# Side-chain requirements of a nanobody against a Flavobacteriaceae internalin

The site on this internalin from Flavobacteriaceae posed a mixed chemical problem. Its strands and loops placed aromatic and aliphatic side chains among charged and polar groups, so a binder had to cover oily surface without depriving those groups of partners.

Target sequence: MVIDYPLYFTPNSDGYNDTWNIYSIDTQPDAIIYIFDRYGRLLKQLNPKGKGWDGTYNGNLMPTNDYWFTVEYREPKTNERKIMKAHFTLKR

Starting nanobody: DVQLVESGGGLVQAGGSLRLSCAASGFTGHVPVGYWGRQAPGKGREWVSGIIILIDYPAYASSVKGRFTISRDNAKNTLYLQMNNLKPEDTALYYCARQEGGDGDVDSDPILHWGQGTQVTVSS

Modelled complex:
């Protein structure tokens, strides 16, 4: 399975690209998704079927920067649990 | 119910080493992240090092990179900070923190827990 995701999002409440989630991750209901800042601080845990990350931490707007995610998912061909880490950009 | 207890602080000469420990108990959820911070007298709190526990991925502040090493013992639920080549500017109260996640049924904000700290004093 290829994990595909937006390289950036723009959470400015204009109705476009206001949230971030992994593409088609709702097919993996047991997937575990964490969002981190560059210091490794956990900012959000996402449900695969949820609305995605709105770029906030405890109600505060996170600044324009790179952010990181991990996803733990099940490889459909082998039923093996796999973990992937990558980054994306929040742009304001 | 959640407790984080730091230990291993003390007085050490410049160039010396200390190993800090942070024992954790009372967590009921997943704990994907641990980190160390510090606060020098009369100054704000500074992030020092963190680790994404699930993937054993460490990160460091530029001021300590190459000198400090974060690690963990999952069996003892303990986080460590090995501090080498200590400098007087490393003098601070060092505290650990853990972020607790939910069960993943809904999007959730993590809960931050931290300890009371252990004093590190570096003299010439």

All structures and binding effects described here were computed, and none was measured experimentally. Residues were numbered sequentially along each chain, not by an antibody scheme. Each nanobody mutant was compared with the parent sequence, meaning the best design so far, and its replacements were carried forward only where stated.

## 1. Position 30

Replacing histidine 30 with arginine in CDR1 strengthened the modelled interaction. Histidine had only grazed target Tyr34, whereas arginine lay against target Ile32 and formed a salt bridge with Glu72. Its reach and positive charge probably explained the gain, although binder Val33 lost contact with target Leu42. This mutant became the parent sequence.

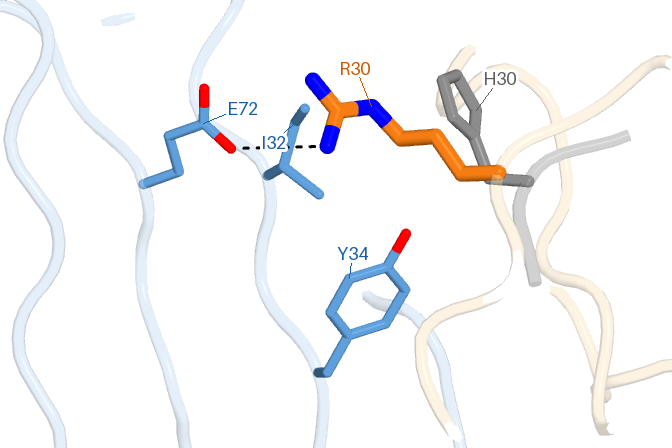
Histidine 30 to arginine near target Ile32, Tyr34 and Glu72, with the old side chain gray, the new orange and target residues blue. Dashes in these pictures mark polar contacts in a single prediction; the text follows the consensus of the predictions, so the two can differ.

## 2. Positions 107 and 108

Aspartate 107 to asparagine with serine 108 to leucine, both in CDR3, was predicted to be harmful. Aspartate had contacted target Leu46 and hydrogen-bonded to the Asn47 backbone, while serine had paired backbone to backbone with target Gln45. The new residues made only glancing contacts, and binder Gly104 lost its bond to target Asn47, suggesting a loosened loop.

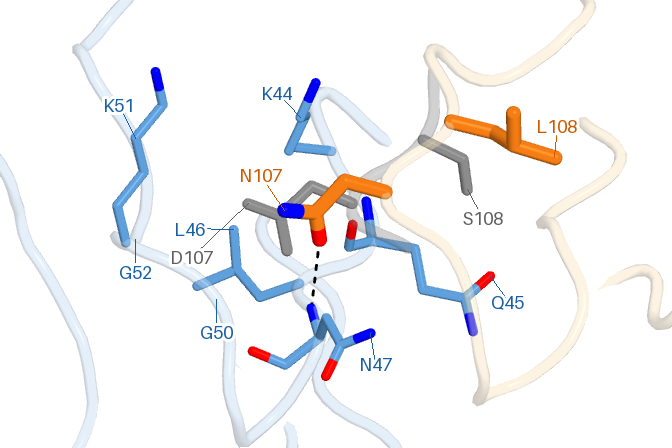
Aspartate 107 to asparagine and serine 108 to leucine near target Lys44, Gln45, Leu46 and Asn47.

## 3. Positions 104 and 110

Changing glycine 104 to asparagine and proline 110 to phenylalanine in CDR3 was expected to give a weaker binder. The glycine backbone had bonded to target Asn47, and proline had rested on target Leu42, Leu43 and Tyr57. The mutant could not be placed reliably, leaving the cause unresolved.

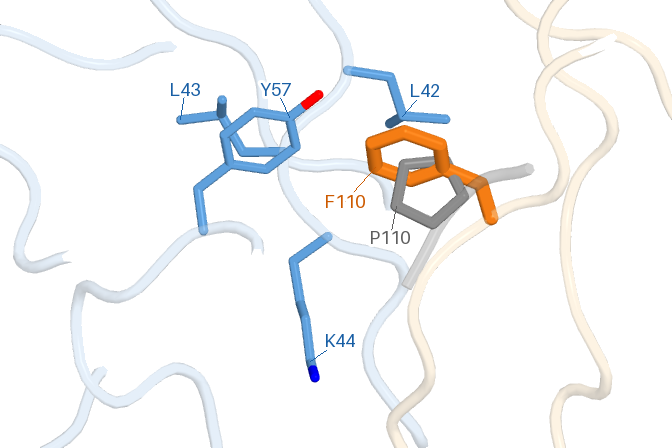
Proline 110 to phenylalanine near target Leu42, Leu43, Lys44 and Tyr57.

## 4. Positions 107 and 108

With aspartate 107 to lysine and serine 108 to aspartate, the modelled interaction got weaker. Lysine found no stable partner, and the backbone pairing with target Gln45 again disappeared. Binder Asp105 lost its bond to target Asn47, while binder Asp109 traded its salt bridge to target Lys44 for contacts with Asn58. Rearranging the charges may have shifted the loop.

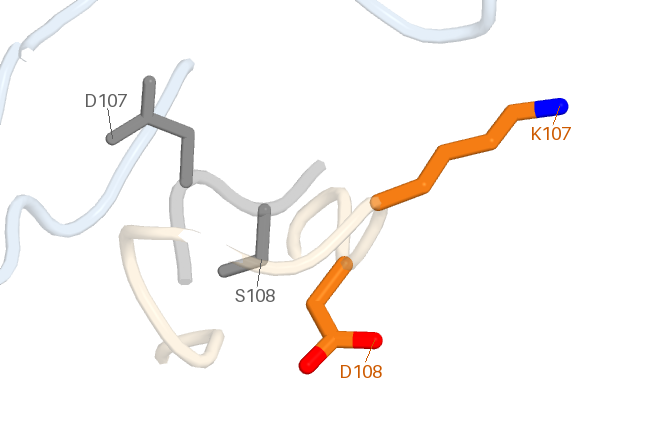
Aspartate 107 to lysine and serine 108 to aspartate, with the old binder superimposed on the new pose.

## 5. Positions 32 and 99

Proline 32 to leucine in CDR1 with glutamine 99 to leucine in CDR3 was predicted to be very harmful. Proline had sat against target Tyr34 and Leu42, and glutamine had hydrogen-bonded to the Leu42 backbone, which a leucine side chain cannot do. No dependable pose emerged, and neither replacement could be singled out.

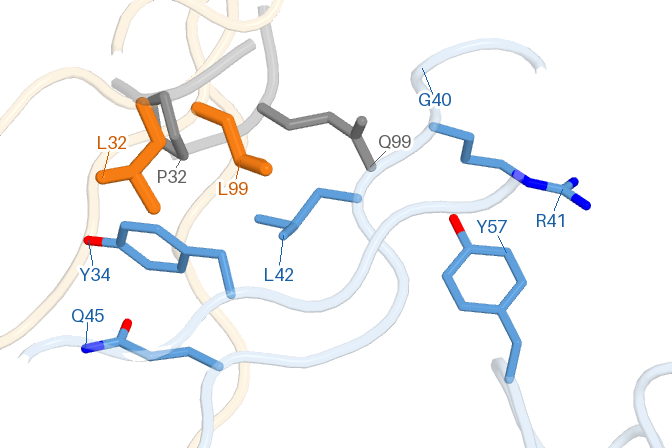
Proline 32 to leucine and glutamine 99 to leucine near target Tyr34, Arg41 and Leu42.

## 6. Position 32

On its own, proline 32 to phenylalanine made the modelled interaction much weaker. The mutant's placement was uncertain, but a plausible inference was that the aromatic ring exceeded the space proline had occupied beside target Tyr34 and Leu42.

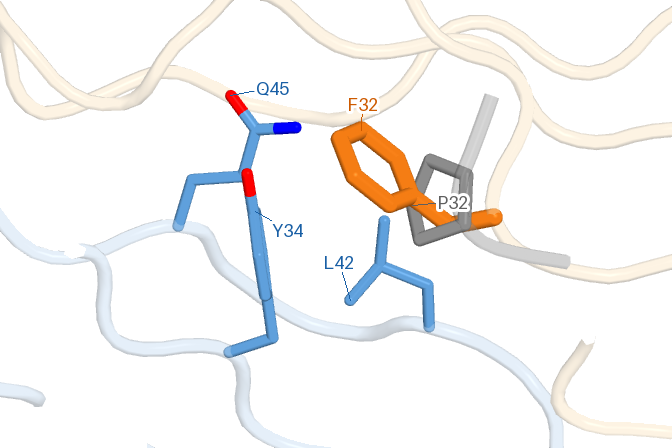
Proline 32 to phenylalanine near target Tyr34, Leu42 and Gln45.

## 7. Positions 33 and 50

The mutant combining valine 33 to isoleucine in CDR1 and glycine 50 to tyrosine in CDR2 was expected to be a far weaker binder. Valine had leaned on target Phe36, and glycine had skimmed target Tyr39. Both replacements added bulk, so crowding was possible, but no trustworthy pose was available to show it.

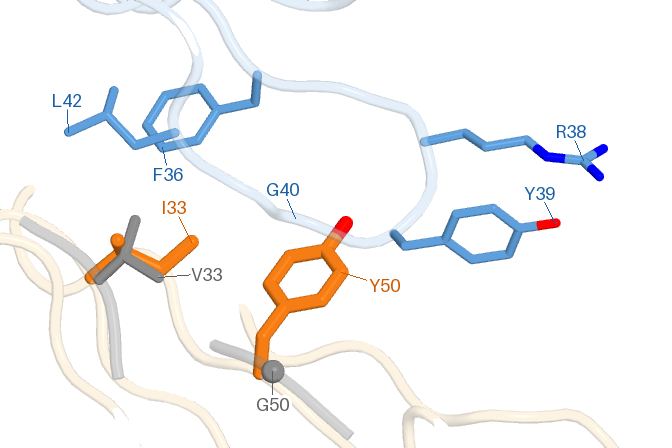
Valine 33 to isoleucine and glycine 50 to tyrosine near target Phe36 and Tyr39.

## 8. Positions 32 and 112

Proline 32 to valine, together with leucine 112 to threonine in CDR3, made the modelled interaction much stronger. Valine kept the contacts with target Tyr34 and Leu42 and added Phe36. Threonine brushed target Tyr57, where leucine had lacked a consistent partner.

Binder Val33 gained target Gly40 and Leu42, and binder Leu54 gained Glu72, although binder Arg30 and Ile55 left target Ile32 and Ile83, respectively. A compact branched residue probably fitted the hydrophobic patch better, but the two contributions were not separated. Both replacements were carried forward.

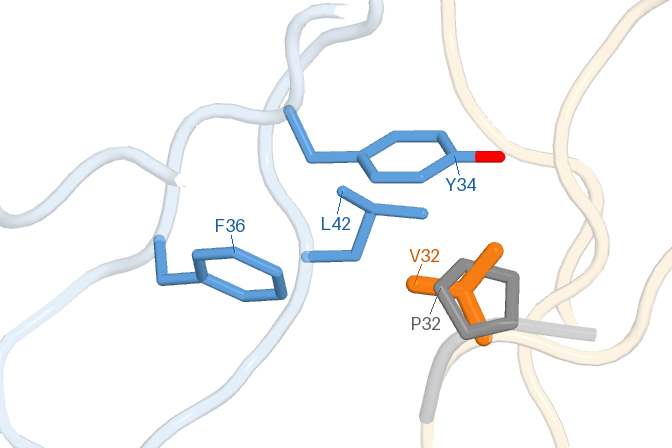
Proline 32 to valine near target Tyr34, Phe36 and Leu42.

## 9. Positions 59 and 110

Alanine 59 to isoleucine in CDR2 with proline 110 to isoleucine was predicted to be harmless, without benefit. Residue 59 still met target Tyr39, and residue 110 kept target Leu42 and Leu43 while exchanging Tyr57 for Lys44. Binder Asp107 lost its hold on target Leu46, Asn47 and Lys51, so those contacts were apparently dispensable or compensated.

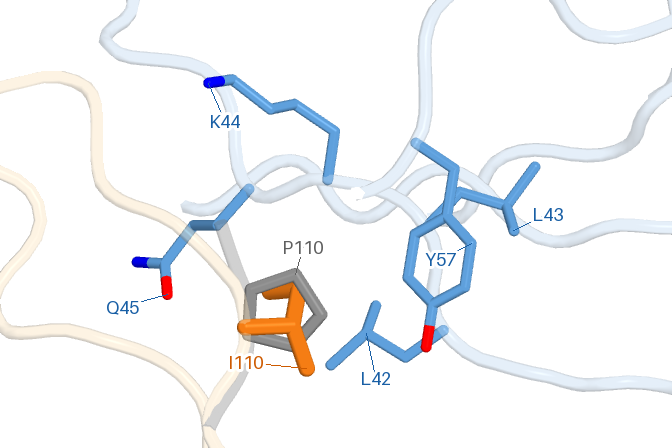
Proline 110 to isoleucine near target Leu42, Leu43, Lys44 and Tyr57.

## 10. Positions 30 and 32

After arginine 30 to tyrosine and valine 32 to isoleucine, a weaker binder was expected. Isoleucine retained valine's partners. Tyrosine, however, only grazed target Tyr34, whereas arginine had packed against it, hydrogen-bonded to it and paired with target Glu72. Losing these interactions seemed the likelier cause.

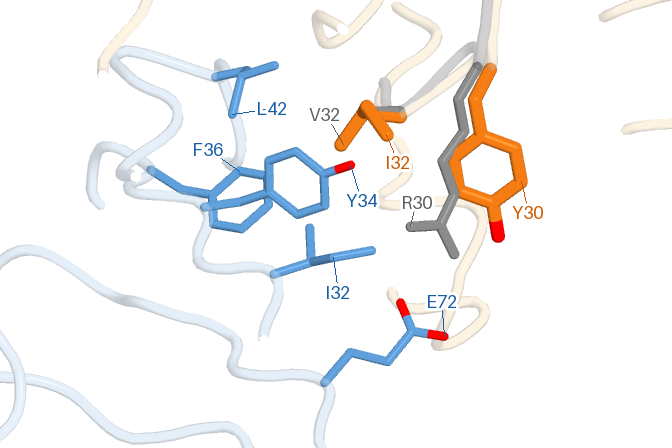
Arginine 30 to tyrosine and valine 32 to isoleucine near target Tyr34, Phe36, Leu42 and Glu72.

## 11. Positions 104 and 106

Glycine 104 to proline and valine 106 to threonine in CDR3 left the modelled interaction essentially unchanged. Residue 104 lost its backbone bond to target Asn47, and residue 106 lost faint contacts with target Gln45 and Asn47. These interactions appeared to contribute little.

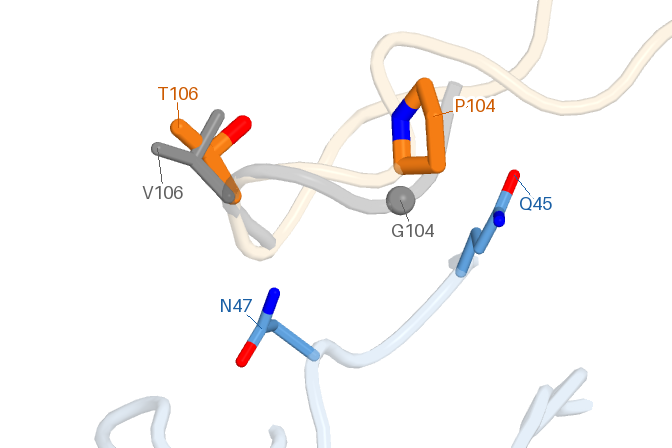
Glycine 104 to proline and valine 106 to threonine near target Gln45 and Asn47.

## 12. Positions 55 and 99

Isoleucine 55 to glutamine in CDR2 with glutamine 99 to methionine was predicted to be severely harmful. Residue 55 moved from target Lys85 to Thr70. Methionine lay against target Arg41 and Leu42 but could not supply the hydrogen bond to the Leu42 backbone. Binder Arg30 also lost its bond to target Tyr34, and binder Leu54 its contact with Glu72. Either replacement could have been responsible.

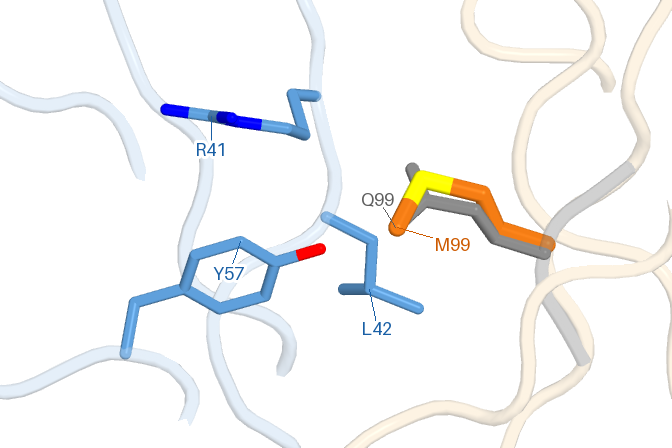
Glutamine 99 to methionine near target Arg41, Leu42 and Tyr57.

## 13. Positions 32 and 106

With valine 32 to tryptophan and valine 106 to asparagine, the modelled interaction became far weaker. No reliable complex was obtained. Valine 106 had been peripheral, whereas valine 32 had nestled against target Tyr34, Phe36 and Leu42, so an oversized ring was the likelier explanation, as with phenylalanine.

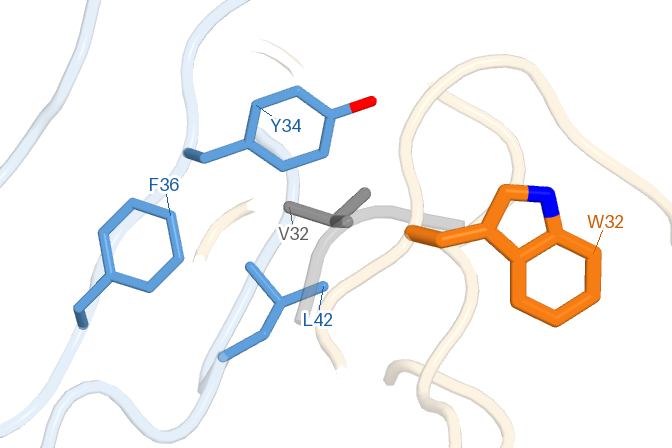
Valine 32 to tryptophan near target Tyr34, Phe36 and Leu42.

## 14. Position 32

Valine 32 to isoleucine alone was predicted to be neutral. Both side chains contacted target Tyr34, Phe36 and Leu42, which evidently accommodated an extra carbon. This pointed to the replacement of binder Arg30 as the liability in mutant 10.

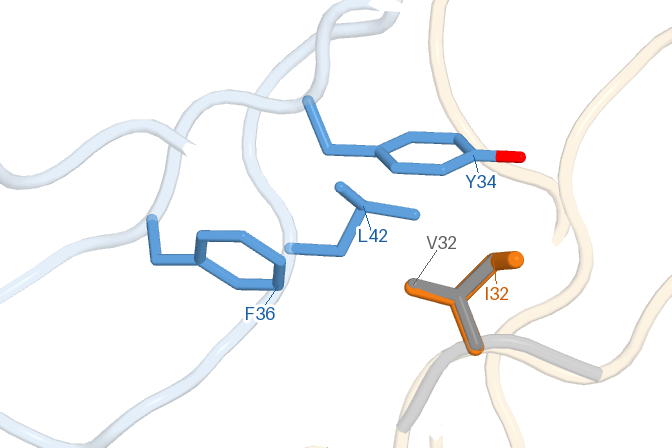
Valine 32 to isoleucine near target Tyr34, Phe36 and Leu42.

## 15. Positions 34 and 54

Glycine 34 to methionine in CDR1 with leucine 54 to isoleucine in CDR2 was predicted to be helpful. Leucine had touched target Glu72 and Ile83; isoleucine reached Tyr34, Thr70 and Ile83, and neighbouring binder Ile55 gained Thr70 and Ile83. Binder Arg30 lost its bond to target Tyr34, and binder Val33 its contact with Leu42.

The altered branching may have improved packing against the strands. Binder residue 34 had no persistent target contact before or after, though an indirect contribution remained possible. Both replacements entered the parent sequence.

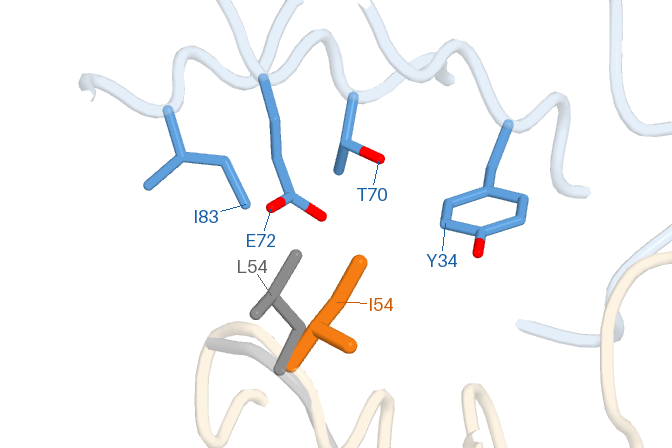
Leucine 54 to isoleucine near target Tyr34, Thr70, Glu72 and Ile83.

## 16. Positions 35 and 54

Tyrosine 35 to tryptophan in CDR1 and isoleucine 54 to asparagine weakened the modelled interaction. Either aromatic residue rested on target Arg41. Asparagine exchanged isoleucine's packing for hydrogen bonds to target Thr70 and Glu72, and binder Tyr57 gained one to target Lys85. These bonds, competing with water, perhaps failed to repay the lost hydrophobic contact.

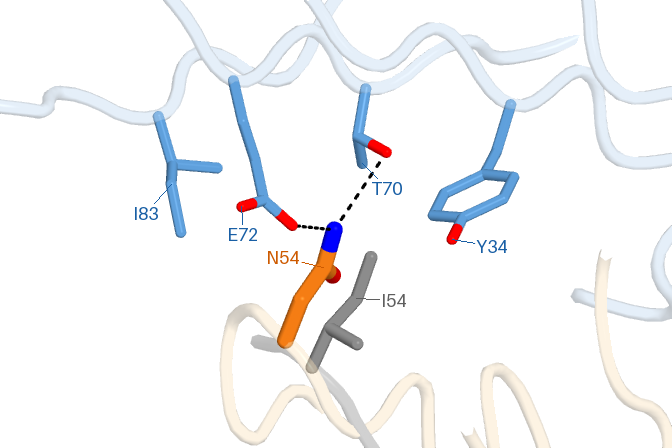
Isoleucine 54 to asparagine near target Tyr34, Thr70, Glu72 and Ile83.

## 17. Positions 54 and 110

The mutant carrying isoleucine 54 to aspartate and proline 110 to valine was expected to be a weaker binder. Aspartate gave up isoleucine's packing and brought negative charge beside target Glu72, while binder Ile55 lost target Thr70. Valine contacted target Leu42, Leu43 and Lys44, like the tolerated isoleucine of mutant 9, making aspartate the more probable cause.

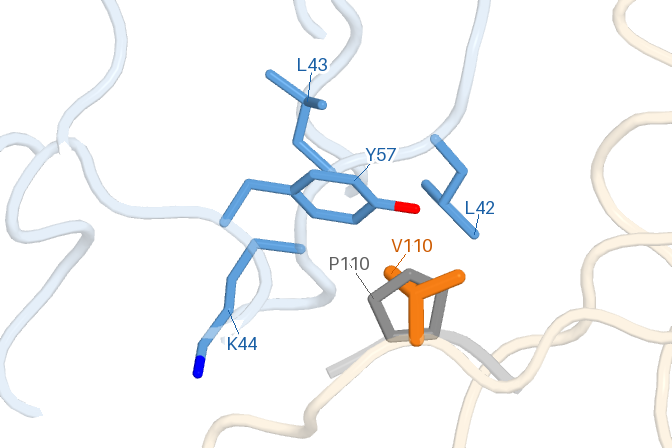
Proline 110 to valine near target Leu42, Leu43, Lys44 and Tyr57.

## What the predictions favored

Mutant 15 was the best design overall, with a confidently modelled interface and much stronger predicted binding than the start. It carried the new residues Arg30, Val32, Met34, Ile54 and Thr112.

Final sequence: DVQLVESGGGLVQAGGSLRLSCAASGFTGRVVVMYWGRQAPGKGREWVSGIIIIIDYPAYASSVKGRFTISRDNAKNTLYLQMNNLKPEDTALYYCARQEGGDGDVDSDPITHWGQGTQVTVSS

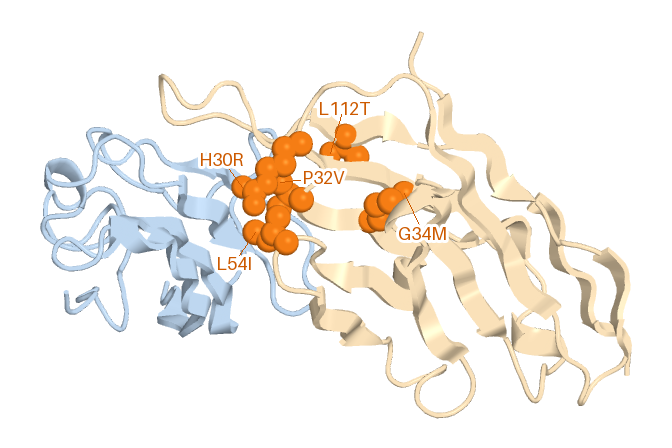
The final complex, with the target pale blue, the binder pale orange and side chains differing from the start as orange spheres.

The predictions favored branched aliphatic side chains on the binder: valine or isoleucine at 32 against target Tyr34, Phe36 and Leu42, valine at 33 on Phe36, and isoleucines at 54 and 55 over Thr70 and Ile83. Around these, they favored arginine at 30 opposite target Glu72 and glutamine at 99 bonding to the target Leu42 backbone. In CDR3, Ser108 paired with target Gln45, Asp109 met target Lys44, and proline or isoleucine at 110 covered target Leu42 and Leu43.

They disfavored aromatic bulk at binder position 32. On the less direct evidence of paired replacements, they also disfavored polar or acidic residues at 54, nonpolar residues at 99, and joint changes at 107 and 108 or enlargement of 33 and 50 together.